Designing a minibinder against a nuclear transport factor 2 family protein

A phenylalanine sits in a loop just past the end of a helix in our target, a nuclear transport factor 2 family protein from Microbacterium. Around it docks a 66-residue minibinder with three helices.

Target sequence: MDEISRAANSAIEQLELELIVRDFITVLNEGSTRELHAFLADDIRYQPSAERTICGRSAVVSMIEDIKHTFEEWRTSMVSVAVTGDVVLAEQSLVLRLPGCRPHLVMGFASFRLESSRIAAWHQIHA

Starting binder: NDEDEKEIEKILSLFVKKLFEVVGKKDAEAILKLYDELLEKLSGFDVDEAKKYIKEKKEIVKKASQ

A model of the two together, with the target as the first chain:
């Protein structure tokens, strides 16, 4: 009984983490950048590449604004998702487009560590 | 043709990687340099709308940095 209840609670907690990240990606694709603030920890650490770390909620939102400004279309799809502990791991497909060009597809991987239902660490690799 | 599309894809992929290295640094000169590199690499291809669009974005960045 206790072990079954613990397994069910763990599964519910993992689903909640996955849903938070999926909602974040939805807002990233379609929402205003103001809506992004609620998903991010105050002191988030974001690595858009292996060699770069951006710290702080406002800096991450500002970077996202710069990226979305450059392209006519910027959209991330969650291809496969797994949760381990407080980390959500995702295989992603990024579509980006300039006017008059075919969409450019980029495969990527990301990890999101959650604390108090907010993203506290975000590592991104694009292929 | 398919060879041109493959080269354009390579150009865009590299541009995106470089862009991720400079955005959020509040360094307009670095972003403008990347836009110029992109325009130069695209110059041999029939992508006039994209070139026009990037030139327009470049001007917005220049004005915002002055």
């Amino acid at each position: 009984m206790d072990e079954i209840s613990r397994a069910a609670n763990s599964a519910i907690e993992q689903l909640e983490l996955e849903l938070i990240v999926r909602d974040f990606i939805t807002v990233l694709n379609e929402g205003s950048t103001r809506e992004l603030h609620a998903f991010l920890a105050d002191d988030i650490r974001y690595q858009p590449s292996a060699e770069r770390t951006i710290c702080g909620r406002s800096a991450v939102v500002s970077m996202i604004e710069d990226i979305k400004h450059t392209f006519e279309e910027w959209r991330t799809s969650m291809v496969s998702v797994a949760v381990t502990g407080d980390v959500v791991l995702a295989e992603q497909s990024l579509v980006l487009r300039l006017p008059g060009c075919r969409p450019h597809l980029v495969m990527g991987f990301a990890s999101f560590r959650l604390e108090s239902s907010r993203i506290a660490a975000w590592h991104q690799i694009h292929a | 043709n398919d060879e041109d599309e493959k080269e354009i894809e390579k150009i865009l992929s590299l541009f995106v990687k470089k862009l991720f290295e400079v955005v959020g640094k509040k360094d307009a000169e670095a972003i403008l340099k990347l836009y110029d590199e992109l325009l130069e690499k695209l110059s041999g291809f029939d992508v006039d709308e994209a070139k026009k669009y990037i030139k327009e974005k470049k001007e917005i960045v220049k004005k915002a940095s002055q």

Every structure and outcome here comes from prediction, and none from measurement.

The phenylalanine is target Phe71. Binder helix 1 lies against it, and the loop that follows reaches target Arg52 and Asp66. Helix 2 meets target Thr70, while helix 3 spans target His69 and the target loop from Leu98 to Cys101. Each candidate makes a substitution in the reference, meaning the best binder so far, and is compared with it. The starting binder is the first reference.

1. Glu21Gln removes a charge from binder helix 1, where the glutamate hydrogen bonds to target Ser49 and, through its backbone, to Arg52. The modelled interaction is essentially unchanged, and the reference stays. Gln21 only grazes target Glu51 and Arg52, which suggests that the glutamate's bonds contribute little overall.

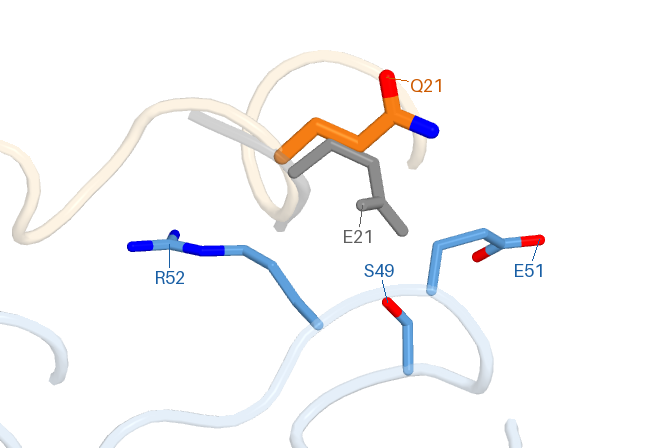
Glu21Gln beside target Ser49, Glu51 and Arg52, with the old side chain gray, the new one orange and target residues blue. Dashes in these pictures mark polar contacts in a single prediction; the text counts only contacts that most of the models share.

2. Ala50Phe enlarges a helix 3 residue that rests on target Leu98 and shares a backbone-to-backbone hydrogen bond with Pro99. By the model, this candidate is far less likely to bind. No reliable docked arrangement emerges, so the new contacts are unknown. Where two backbones approach this closely, there is probably no room for a ring.

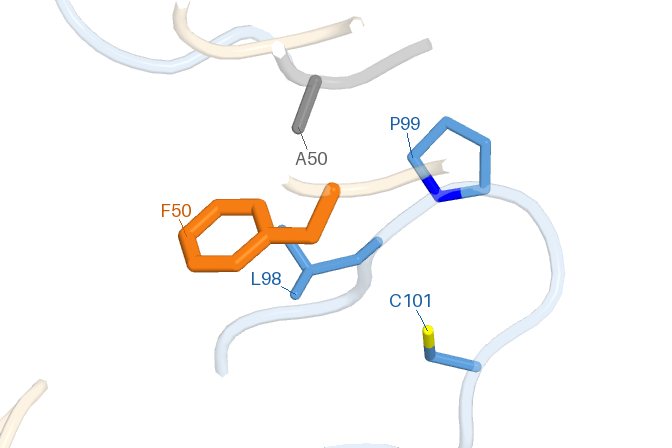
Ala50Phe with target Leu98, Pro99 and Cys101.

3. In helix 2, Tyr35Phe takes the hydroxyl from a tyrosine that both leans on target Thr70 and hydrogen bonds to it. The modelled interaction gets weaker. The ring still meets Thr70, but the bond is gone; binder Val16 also loses target Phe71 and Leu96, and binder Ile54 loses target Leu98. The hydroxyl may help seat the wider interface.

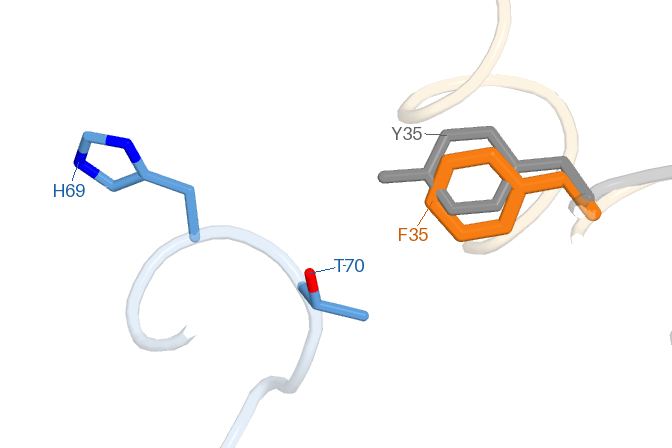
Tyr35Phe next to target His69 and Thr70.

4. Val23Ala trims a binder loop residue that touches target Met63, Asp66 and Ile67 while its backbone bonds to Arg52. This candidate is more likely to bind, by the model, and becomes the reference. Ala23 keeps all of these contacts except Asp66, which now meets binder Ile31. A smaller side chain plausibly lets the binder settle more comfortably against the target helix.

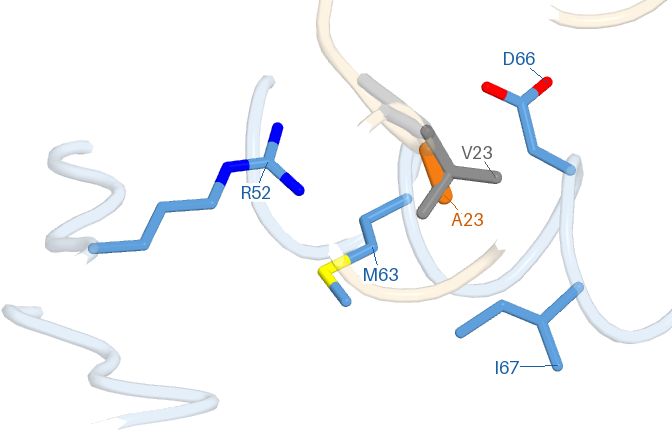
Val23Ala among target Arg52, Met63, Asp66 and Ile67.

5. Tyr53Val replaces a helix 3 ring that lies against target Phe71, Glu72, Leu98 and Pro99, with its hydroxyl bonded to the backbone of Phe71 and Glu72. The modelled interaction gets much weaker. Of those partners, valine reaches only Pro99. It seems too short to bridge the two target loops, and new contacts elsewhere, such as binder Leu12 with target Leu98, do not compensate.

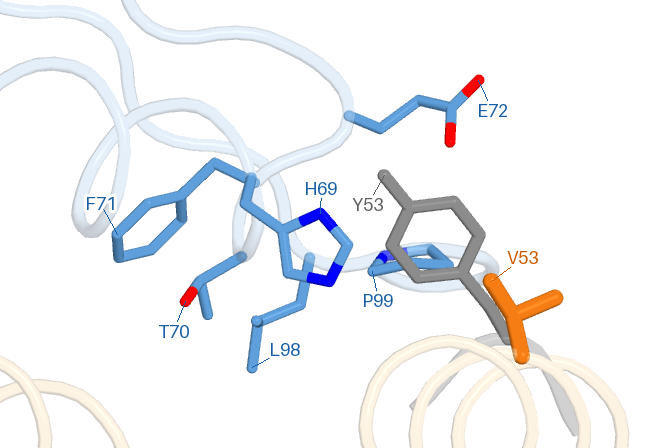
Tyr53Val with target His69 through Glu72, Leu98 and Pro99.

6. Gly24Asp adds an acidic side chain in the binder loop, where the glycine backbone hydrogen bonds to target Asp66. Binding becomes far less likely, by the model, and the binder cannot be placed with confidence. Repulsion from Asp66 is possible, but any side chain might crowd this spot or disturb a turn that suits glycine.

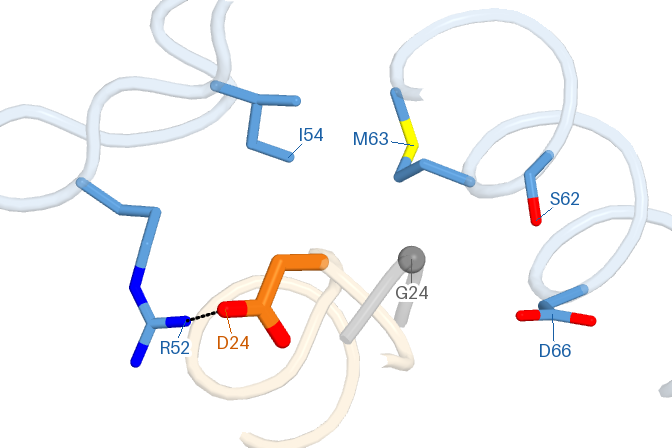
Gly24Asp near target Arg52, Ile54, Ser62, Met63 and Asp66.

7. Ile31Lys puts a positive charge on helix 2, where the isoleucine touches target Asp66. The candidate is about as likely to bind as the reference, by the model, and is not carried forward. Lys31 keeps the contact and adds a salt bridge to Asp66. The cost of stripping water from the charges and immobilizing the lysine may cancel the attraction.

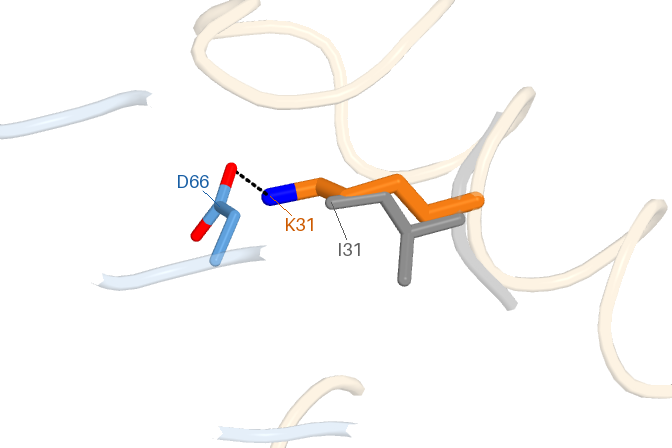
Ile31Lys beside target Asp66.

8. Phe20Gly removes a helix 1 ring that nestles among target Met63, Ile67, Trp74 and His126, at a residue whose backbone bonds to Arg52. The result is a weaker modelled interaction. Gly20 retains only the backbone bond, and nearby binder Val16 and Leu19 lose target Leu96 and Thr70, respectively. Lost hydrophobic burial is the likely cause, perhaps compounded by glycine's tendency to loosen helices.

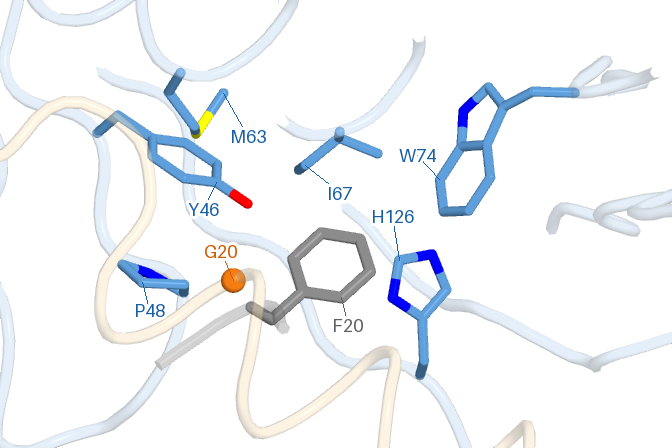
Phe20Gly with target Tyr46, Pro48, Met63, Ile67, Trp74 and His126.

9. Gly24Asn places a neutral amide at the loop position whose backbone bonds to target Asp66. By the model, the candidate is much less likely to bind, and it has no dependable placement on the target. Since asparagine is uncharged, repulsion alone cannot explain both this result and the aspartate's. Limited space or backbone geometry fits better.

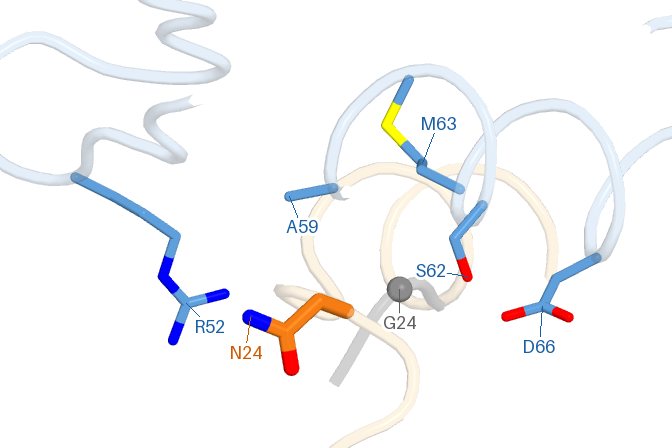
Gly24Asn near target Arg52, Ala59, Ser62, Met63 and Asp66.

10. Tyr53Lys substitutes a long, flexible, charged chain for the ring lying across target Phe71, Glu72, Leu98 and Pro99. The modelled interaction weakens sharply. Lys53 touches only Pro99 and forms no salt bridge with Glu72, while binder Val47 and Ala50 lose their hold on the adjacent target loop. Length apparently cannot stand in for a broad, flat surface.

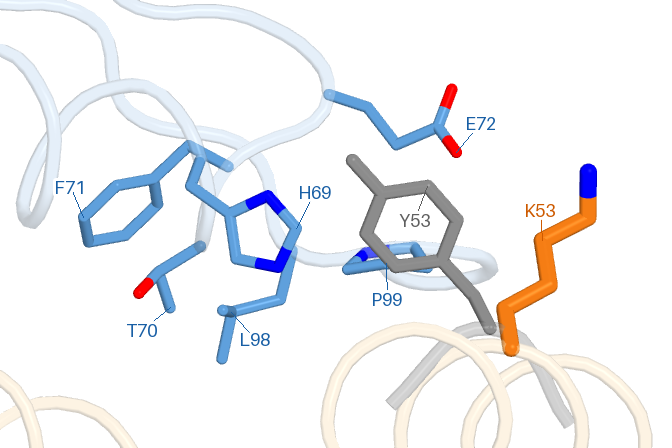
Tyr53Lys with target His69 through Glu72, Leu98 and Pro99.

11. Phe20Asp brings a carboxylate to the helix 1 position that contacts target Met63, Ile67, Trp74 and His126. This makes binding far less likely, by the model. Asp20 instead hydrogen bonds to target Tyr46 and touches Pro48, and the backbone bond to Arg52 disappears. As with glycine, the ring's burial is lost, and a charge beside a largely nonpolar patch probably adds a further penalty.

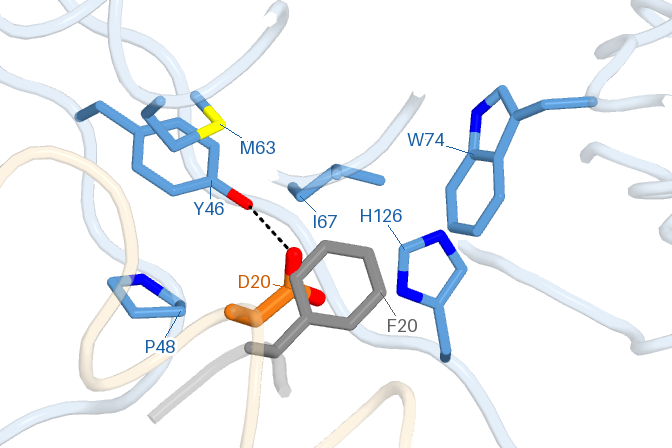
Phe20Asp with target Tyr46, Pro48, Met63, Ile67, Trp74 and His126.

12. On helix 3, Lys57Phe replaces a lysine that lies along target His69 and makes a backbone hydrogen bond to it. A much weaker modelled interaction follows. The predicted complex is too uncertain for contacts to explain why, though a rigid ring may fit poorly where a flexible chain can adapt.

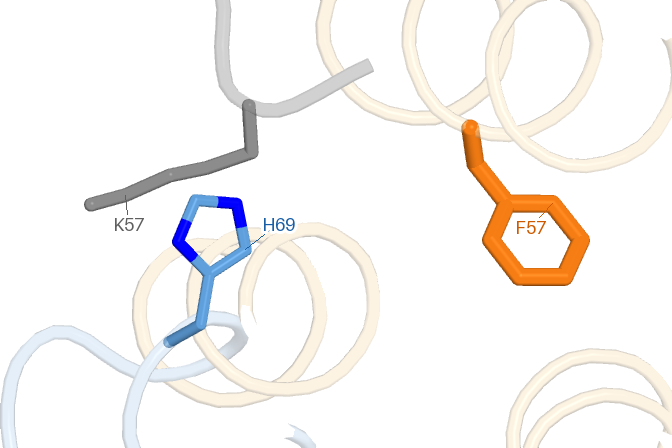
Lys57Phe, overlaid on the reference's pose, beside target His69.

13. Gly24Phe introduces an aromatic ring where the binder loop bonds through its backbone to target Asp66. The candidate is far less likely to bind, by the model. Phe24 finds target Ile54 and Met63, but the Asp66 bond is lost, as are the backbone bonds from binder Phe20 and Ala23 to target Arg52. Acidic, neutral and aromatic replacements all fare badly, suggesting that this loop needs glycine to sit close.

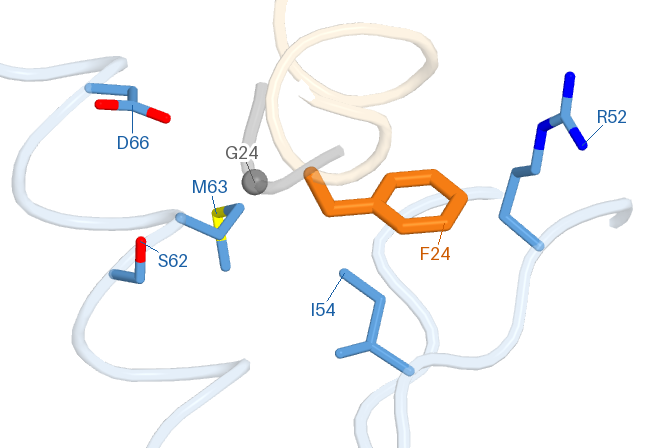
Gly24Phe near target Arg52, Ile54, Ser62, Met63 and Asp66.

14. Tyr35Leu puts a shorter, aliphatic side chain in place of the helix 2 tyrosine that touches and bonds to target Thr70. The modelled interaction gets far weaker. Leucine hardly reaches Thr70, and the salt bridge from binder Glu5 to target Arg102 is among the losses elsewhere. The milder setback with phenylalanine suggests that the ring's reach matters as well as the hydroxyl.

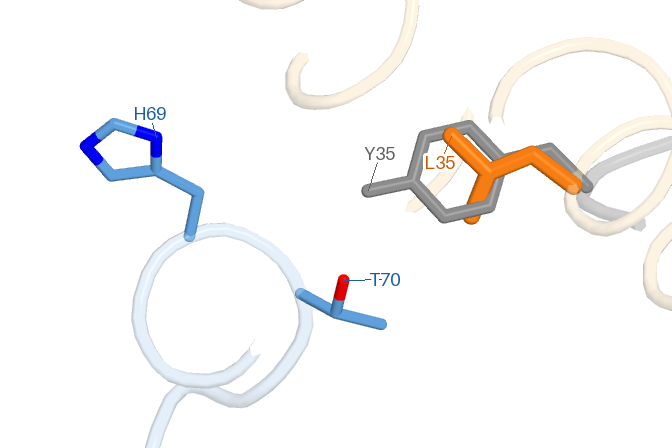
Tyr35Leu next to target His69 and Thr70.

15. Tyr53Phe removes the hydroxyl that bonds to the backbone of target Phe71 and Glu72, from a ring that touches both residues along with Leu98 and Pro99. The modelled interaction gets stronger, and this candidate becomes the reference. Phe53 keeps all the ring's packing partners, and binder Glu49 regains a hydrogen bond to the backbone of target Gly100. The ring seems to be what counts, while the hydroxyl's bonds may not repay the cost of removing it from water.

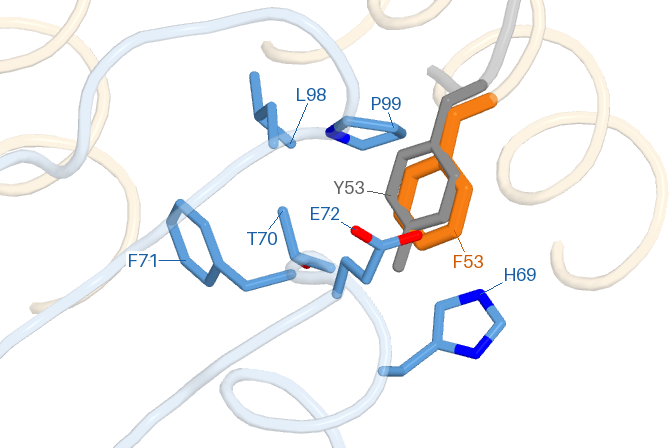
Tyr53Phe with target His69 through Glu72, Leu98 and Pro99.

16. Ala23Met lengthens the loop residue that touches target Met63 and Ile67 and bonds through its backbone to Arg52. By the model, binding is less likely. Met23 keeps these contacts and adds target Asp66, but binder Gly24 loses its bond to that aspartate, and binder Tyr35 no longer rests against target Thr70. As inferred for valine, extra bulk probably holds the binder away from the target helix.

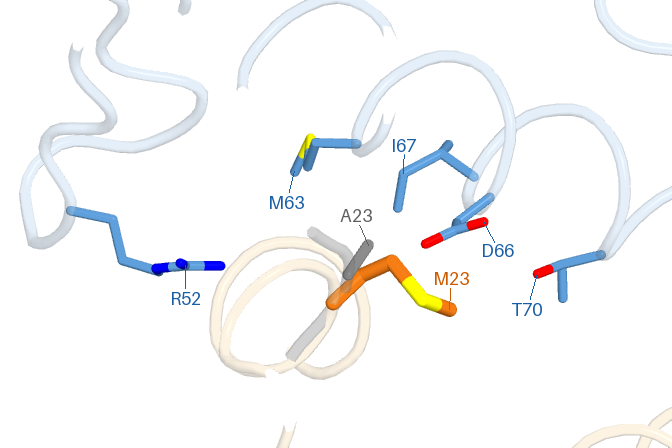
Ala23Met among target Arg52, Met63, Asp66, Ile67 and Thr70.

17. Tyr35Thr swaps the tyrosine that touches and bonds to target Thr70 for a small residue with its own hydroxyl. The modelled interaction becomes much weaker. Thr35 makes no lasting target contact, and binder Lys57 loses its hydrogen bonding to target His69. A hydroxyl appears useful here only on a side chain long enough to deliver it.

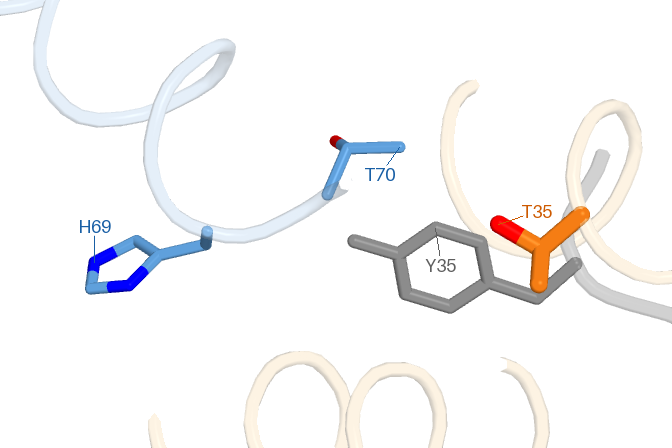
Tyr35Thr next to target His69 and Thr70.

The best design is candidate 15, which carries Val23Ala and Tyr53Phe. By the model, it is far more likely to bind than the starting binder, and its interface is predicted with confidence.

Final binder: NDEDEKEIEKILSLFVKKLFEVAGKKDAEAILKLYDELLEKLSGFDVDEAKKFIKEKKEIVKKASQ

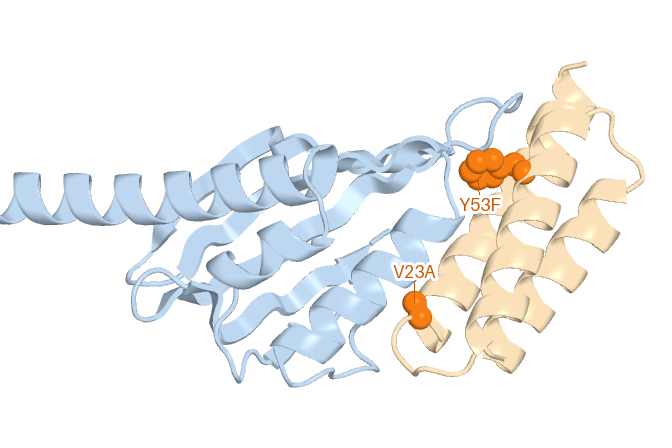
The whole final complex, with the target pale blue, the binder pale orange and the substituted side chains, Ala23 and Phe53, as orange spheres.

Against this target, the predictions favor aromatic side chains at three binder positions. Phe20 covers the patch formed by target Met63, Ile67, Trp74 and His126. Phe53 bridges the target loops bearing Phe71 and Leu98, and does better without a hydroxyl. Tyr35 does best with both ring and hydroxyl against target Thr70. Binder Phe15, Val16 and Leu19 complete the modelled packing around target Phe71, although no substitution tests them.

Where the chains run close, the predictions favor small binder residues: alanine at 23 and 50 and glycine at 24, with backbone hydrogen bonds to target Arg52, Pro99 and Asp66, respectively. They also prefer lysine to phenylalanine at binder position 57, beside target His69. The changes they disfavor are added bulk at the close approaches and short or charged replacements for the rings, while an extra salt bridge to target Asp66 brings no clear predicted gain.